User: The target is a bacterial DUF3024 domain-containing protein.

Target sequence: MYSIIAALHDSNCFSSVQVIEFIDEESVKLLKIRATLTDKSLLYIMELATYDYQKYSYHWQKENGELIIRWDNKPHWKNISTFPHHRHDGENVLPSVRVSIEDVIKEINMRLEQIK

Starting nanobody binder, numbered sequentially: EVQLVESGGGLVQPGGSLRLSCAASGFSLSDIHFIHWVRRAPGKGEELVARILPALGLTYYADSVKGRFTISADISKNTAYLQMNSLRVEDTAVYYCARPGEGILFTRRPSLFEHWGQGTLVTVSS

Folding the sequences together gives this model.
Amino acid sequence: MYSIIAALHDSNCFSSVQVIEFIDEESVKLLKIRATLTDKSLLYIMELATYDYQKYSYHWQKENGELIIRWDNKPHWKNISTFPHHRHDGENVLPSVRVSIEDVIKEINMRLEQIK
Amino acid sequence: EVQLVESGGGLVQPGGSLRLSCAASGFSLSDIHFIHWVRRAPGKGEELVARILPALGLTYYADSVKGRFTISADISKNTAYLQMNSLRVEDTAVYYCARPGEGILFTRRPSLFEHWGQGTLVTVSS
């Protein structure tokens, strides 16, 4: 949880970071964040950990709401080799290993560099 | 009610040092809150100088002050500090501590700061 805040803070691509939900208890840890990038795109972060399982979602979208990439582990795509981990690149669902915030920031920086 | 009170400003020669204090009330520095130092030079806009998240020890410095200024906090006193060393004439400004509105952790946009102190004047002159 705190490592996500540190990574967002240390990155130069975010102009604003808003914490939507922060629960840090023995049985449940939940972090929801809305981060605004310097290009005005948005990164929504959800990390949930309990004793039994972990859920995550990293949802990167344009200012107008159009999806760029989402990484998550919702168990809807059983035929993907990395099940339950996957990513949505626009409308495509692709294999993806479990990602960290550092992995997500790296991809965002690569995509922003390519657009320039 | 969130309040921020600055102190420690004054007149100093170039190359000198000052330490500013920001006493916070209405919220705890043991929680996840950044305190920002912002300065306003005469006739100029606001410049973010530094910010700190005391609970996690996270700091940020503007390039213009890196290596010269150090931000710190004492959570037990609910107070943040800005140690200013190797002061230059261009550091002359009113220095404010500030915090964003509820839910915003940190921002580069001064319009999102809702809580401001009254300011403390720092003058660097021969």

Expert: All the structures and effects discussed here are computed predictions, untested by experiment.

User: Does F106→D/R108→G in the binder disrupt its association with the target?

Expert: Yes, association is predicted to suffer. In the starting CDR3 loop, F106 rests against target H9 and V17, while R108 hydrogen-bonds to the target backbone at N12 and S15. The variant has no reliable bound structure. A charge replacing the aromatic ring, or glycine's flexibility, could be responsible.

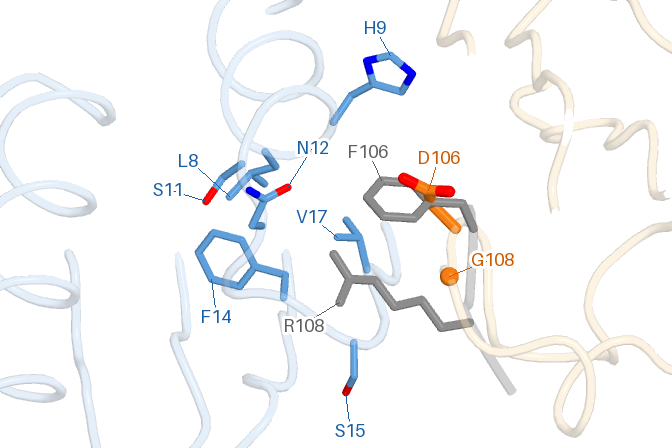
Binder F106→D/R108→G, with old side chains gray, new ones orange, and target residues including H9, N12, S15 and V17 blue. Dashes in these pictures mark polar contacts in a single prediction; the description keeps to bonds found in a majority of the models.

User: If you tried L58→T, what outcome for binding would you anticipate?

Expert: A predicted decline. Binder L58, in CDR2, lies against A6 and H9 on the target helix. With threonine, the binder's placement becomes uncertain, suggesting that the starting design depends on leucine's larger nonpolar surface.

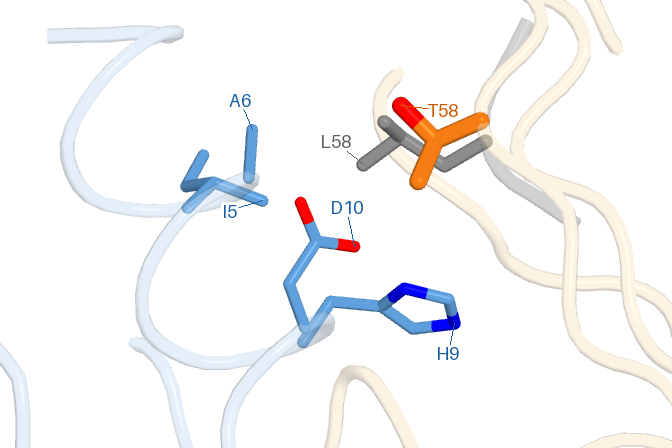
Binder L58→T beside target I5, A6, H9 and D10.

User: In what direction, if any, would L58→H/L105→F move binding?

Expert: Downward, by prediction. Binder L58 meets the helix, and L105 in CDR3 nestles among target I5, V17 and V19. Rigid rings may fit these sites poorly, but no dependable complex emerges to show which replacement matters.

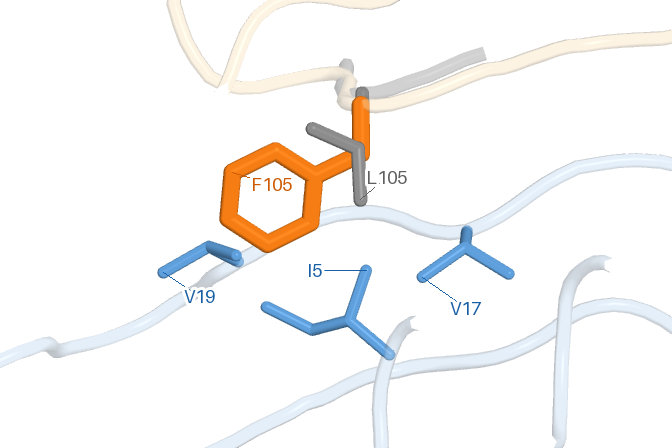
Binder L105→F with target I5, V17 and V19.

User: Does I32→Y/L56→V disrupt association?

Expert: Yes, modelled association is disrupted. Binder I32 in CDR1 and L56 in CDR2 both touch target Y2, and L56 also reaches target I5. Tyrosine might crowd this patch or valine fall short of it, though the variant's contacts are unresolved.

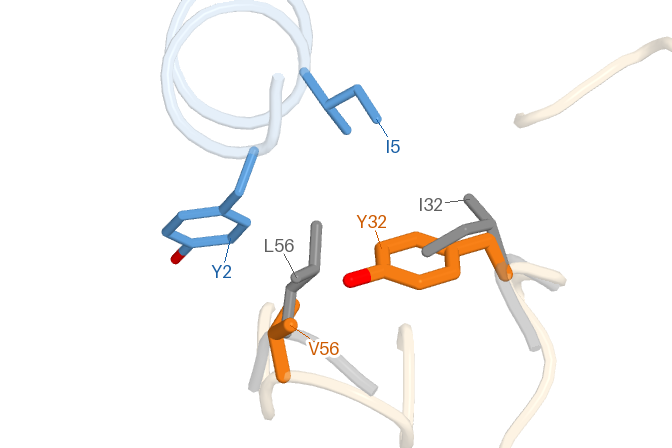
Binder I32→Y/L56→V near target Y2 and I5.

User: What would you anticipate from I32→L/F34→L/I104→R/F106→M?

Expert: A decline in predicted binding. The variant removes the binder's F34 and F106 rings from target H9, reshapes the contact with target Y2, and adds a charge where I104 grazes the target strand. It cannot be placed with confidence, and no single replacement can be blamed.

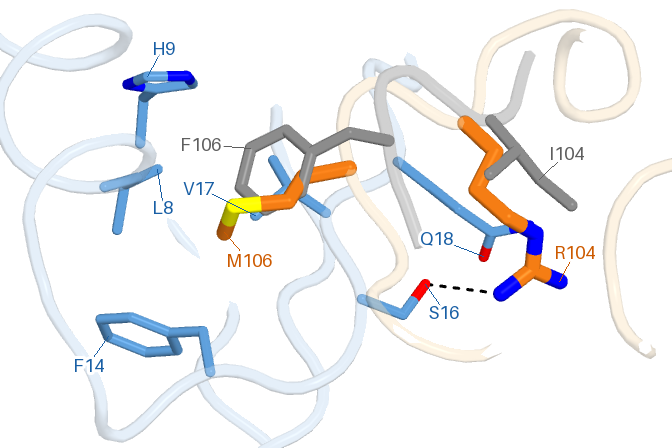
Binder I104→R/F106→M with target H9, S16, V17 and Q18.

User: Which way, if any, would L58→I/I104→L/F106→L/R108→A move binding?

Expert: Downward in the predictions, with no clear binding arrangement. The first three replacements stay hydrophobic but alter the shapes facing the target helix and strand, while alanine removes the side chain that bonds to target N12. Preserving hydrophobic character appears insufficient in this combination.

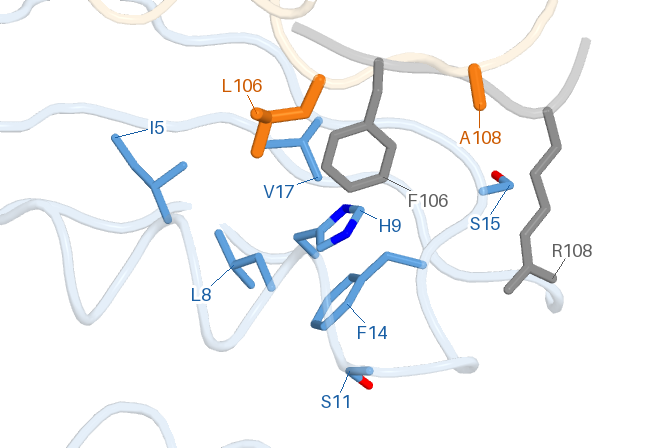
Binder F106→L/R108→A with target H9, S15 and V17.

User: Does I104→P disrupt association?

Expert: Yes, disruption is expected. Binder I104 only brushes target S16, V17 and Q18, but its neighbours G103 and L105 pair with the target strand through backbone hydrogen bonds. Proline restricts the backbone and may spoil that pairing, although the variant's geometry is too uncertain to confirm it.

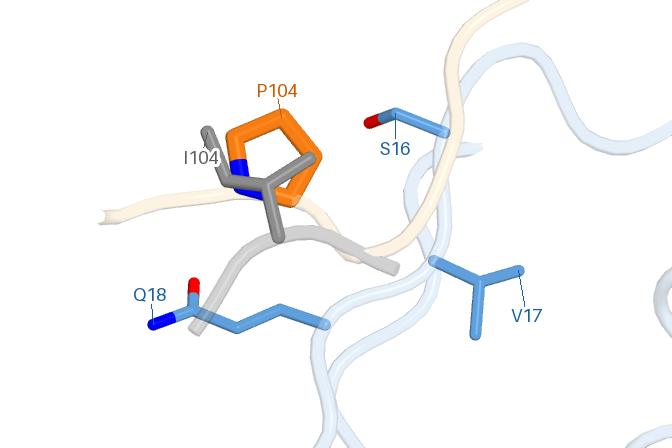
Binder I104→P alongside target S16, V17 and Q18.

User: If you tried F106→R, what would you anticipate?

Expert: A computed decline. Phenylalanine offers target H9 and V17 a flat, nonpolar face, whereas the arginine variant finds no convincing fit. A flexible, charged side chain probably suits that surface poorly.

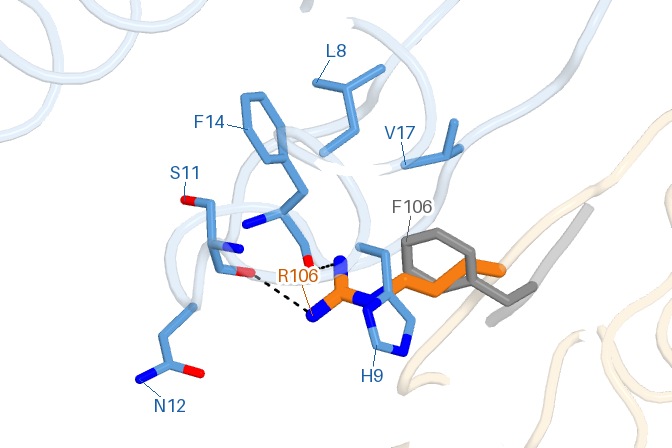
Binder F106→R among target L8, H9, F14 and V17.

User: In what direction, if any, would F106→H move binding?

Expert: Downward, as modelled. Histidine keeps a ring, yet the contacts with target H9 and V17 can no longer be assigned reliably. Phenylalanine's size and hydrophobicity seem to matter beyond aromaticity.

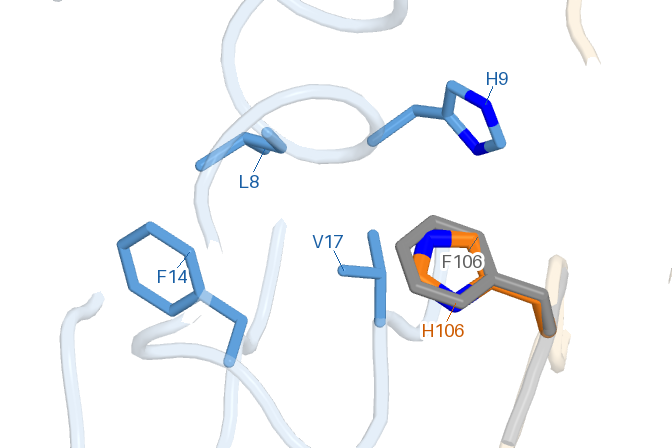
Binder F106→H with target L8, H9, F14 and V17.

User: Does F106→N/T107→Q disrupt association?

Expert: Yes, predicted association weakens, so the starting sequence remains the best design so far. Binder T107 only skims target S15 and S16, and the variant has no settled position. Losing the F106 ring is the likelier cause, given the single replacements there, but glutamine may contribute.

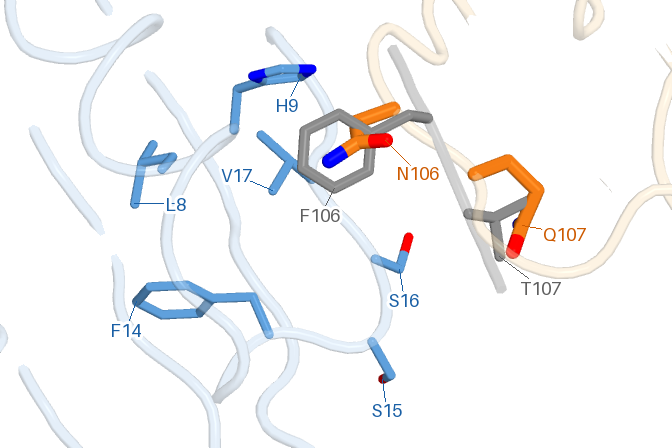
Binder F106→N/T107→Q near target H9, S15, S16 and V17.

User: What outcome would you anticipate from T59→L/R108→D?

Expert: A large predicted improvement, making this the best design so far. Binder position 59, in CDR2, hardly reaches target H9 with either residue. D108 keeps the backbone bond and packing with target S15 but gives up arginine's bond to target N12. Elsewhere, binder R51 now leans against target H9 as well as hydrogen-bonding to it. A shorter or negative side chain may suit position 108, but the contacts do not fully explain the gain, and this variant does not separate the replacements.

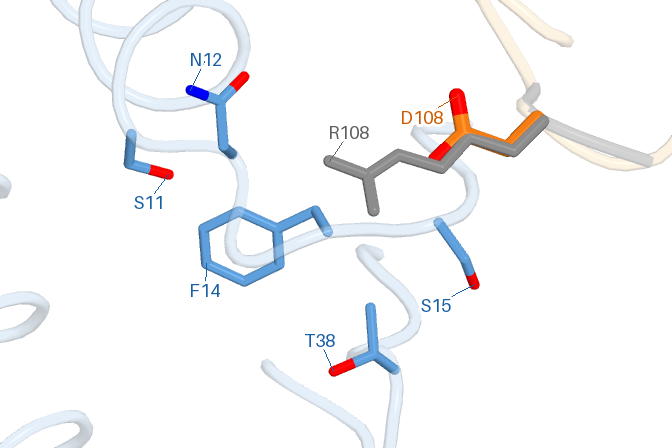
Binder R108→D with target S11, N12, F14 and S15.

User: With both carried forward, which way, if any, would R109→H move binding?

Expert: Upward, according to the predictions. Binder R109 in CDR3 has no lasting target contact, whereas histidine both touches and hydrogen-bonds to target S15. Its compact polar ring appears well matched to that small serine. This becomes the best design so far.

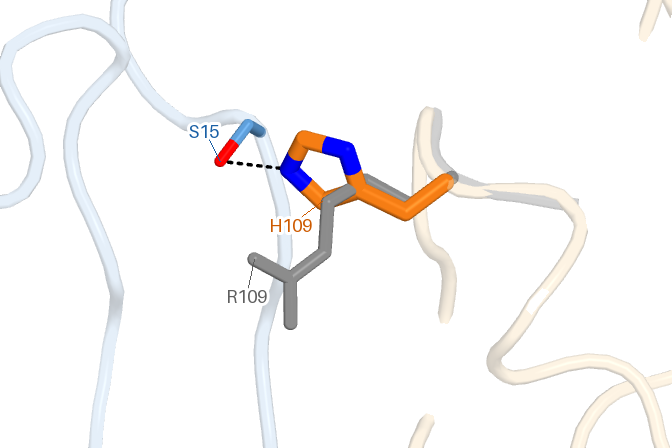
Binder R109→H beside target S15.

User: Does P54→Q/L59→T disrupt that design's association?

Expert: No, predicted association is essentially unaffected, and the variant is not kept. Binder position 54 in CDR2 makes no steady contact before or after, and position 59 still just grazes target H9. Since restoring threonine seems to cost little, R108→D probably supplies most of the earlier large gain.

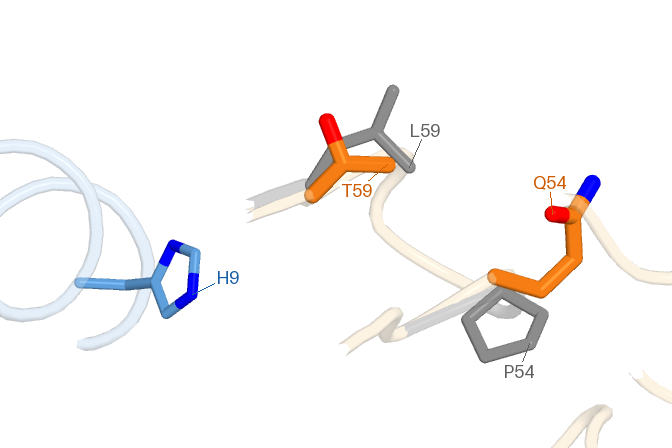
Binder P54→Q/L59→T with target H9.

User: If you tried F106→L/D108→N, what would you anticipate?

Expert: A steep decline in modelled binding. Binder L106 still contacts target H9 and V17, and N108 retains the backbone bond to target S15 but loses the packing there. Binder R51 loses its hold on target H9, while T107 trades a bond to the target's S15 backbone for one to S16. The missing ring, the missing charge or both may shift the interface, even though each replacement looks modest.

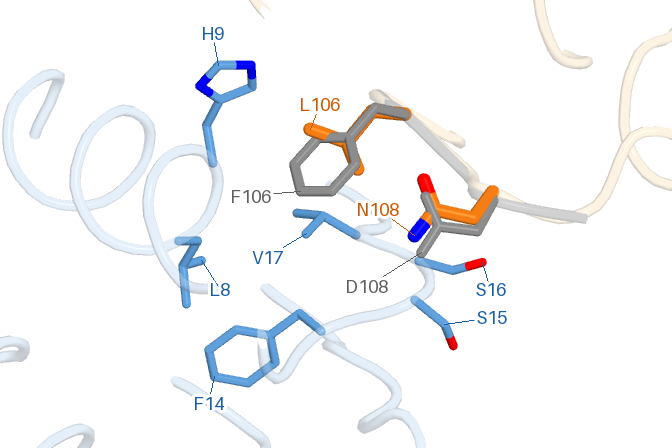
Binder F106→L/D108→N with target H9, S15, S16 and V17.

User: In what direction, if any, would L53→S/P54→Q/L58→T/L59→T move binding?

Expert: Upward, by prediction, and all four enter the best design so far. Binder T58 gives up leucine's contact with target A6, stays against H9, and hydrogen-bonds to H9 and D10, both suitable partners for a hydroxyl. Binder positions 53 and 54 still lack steady contacts, and 59 remains marginal. Binder L56 and I104 gain packing with target I5 and Q18 respectively, while L105 loses its packing with target V17.

The new hydrogen bonds are a plausible cause, but L58→T alone is unfavorable in the starting design. Any benefit from it apparently depends on the accompanying or earlier replacements.

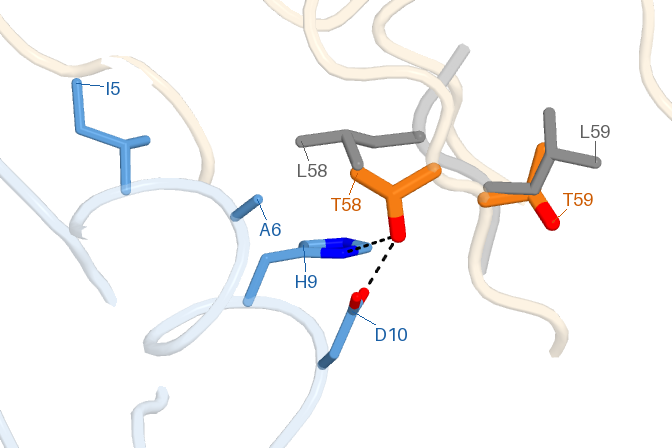
Binder L58→T/L59→T beside target I5, A6, H9 and D10.

User: Does R51→K/L105→P disrupt association?

Expert: Yes, severe disruption is predicted, so neither is kept. Binder R51 in CDR2 bonds to and rests against target H9. L105 contacts target I5 and V19 and pairs with the V17 backbone. Lysine lacks arginine's flat guanidinium group, and proline lacks both leucine's reach and a backbone NH. Either could explain why no credible complex emerges.

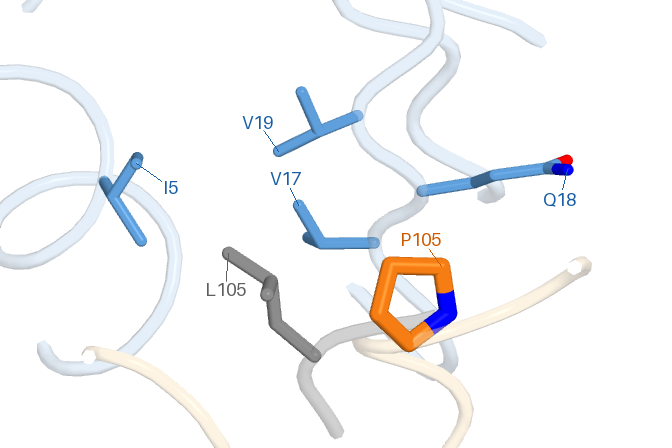
Binder L105→P, overlaid on the earlier design's pose, with target I5, V17, Q18 and V19.

User: Which design is best overall, and what does this target want from a binder?

Expert: The best carries L53→S/P54→Q/L58→T/R108→D/R109→H, with position 59 back to threonine. It is predicted to bind far better than the start, with a confidently modelled interface.

Final sequence: EVQLVESGGGLVQPGGSLRLSCAASGFSLSDIHFIHWVRRAPGKGEELVARISQALGTTYYADSVKGRFTISADISKNTAYLQMNSLRVEDTAVYYCARPGEGILFTDHPSLFEHWGQGTLVTVSS

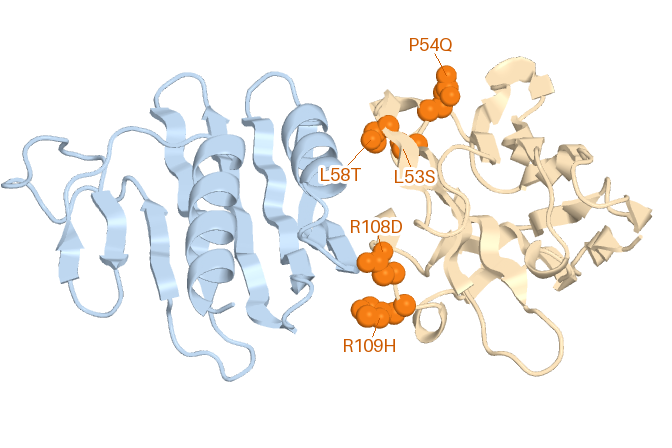
The whole final complex, with the target pale blue, the binder pale orange, and side chains that differ from the start as orange spheres.

The predictions favor a CDR3 whose backbone pairs with target S15, V17 and V19 through binder G103, L105, F106 and D108. Along that loop, they favor leucine at 105 against target I5 and V19, phenylalanine at 106 against target H9 and V17, and aspartate at 108 and histidine at 109 beside target S15.

On the helix, they favor aliphatic binder residues at 32 and 56 over the target's Y2 and I5 patch, with binder F34 and R51 around target H9. Threonine at binder 58 adds polar contacts in the final setting, although leucine fares better in the starting one.

They argue against polar or charged replacements for binder F106, proline within the strand-pairing segment, and assuming that a similar side chain will preserve a contact's value.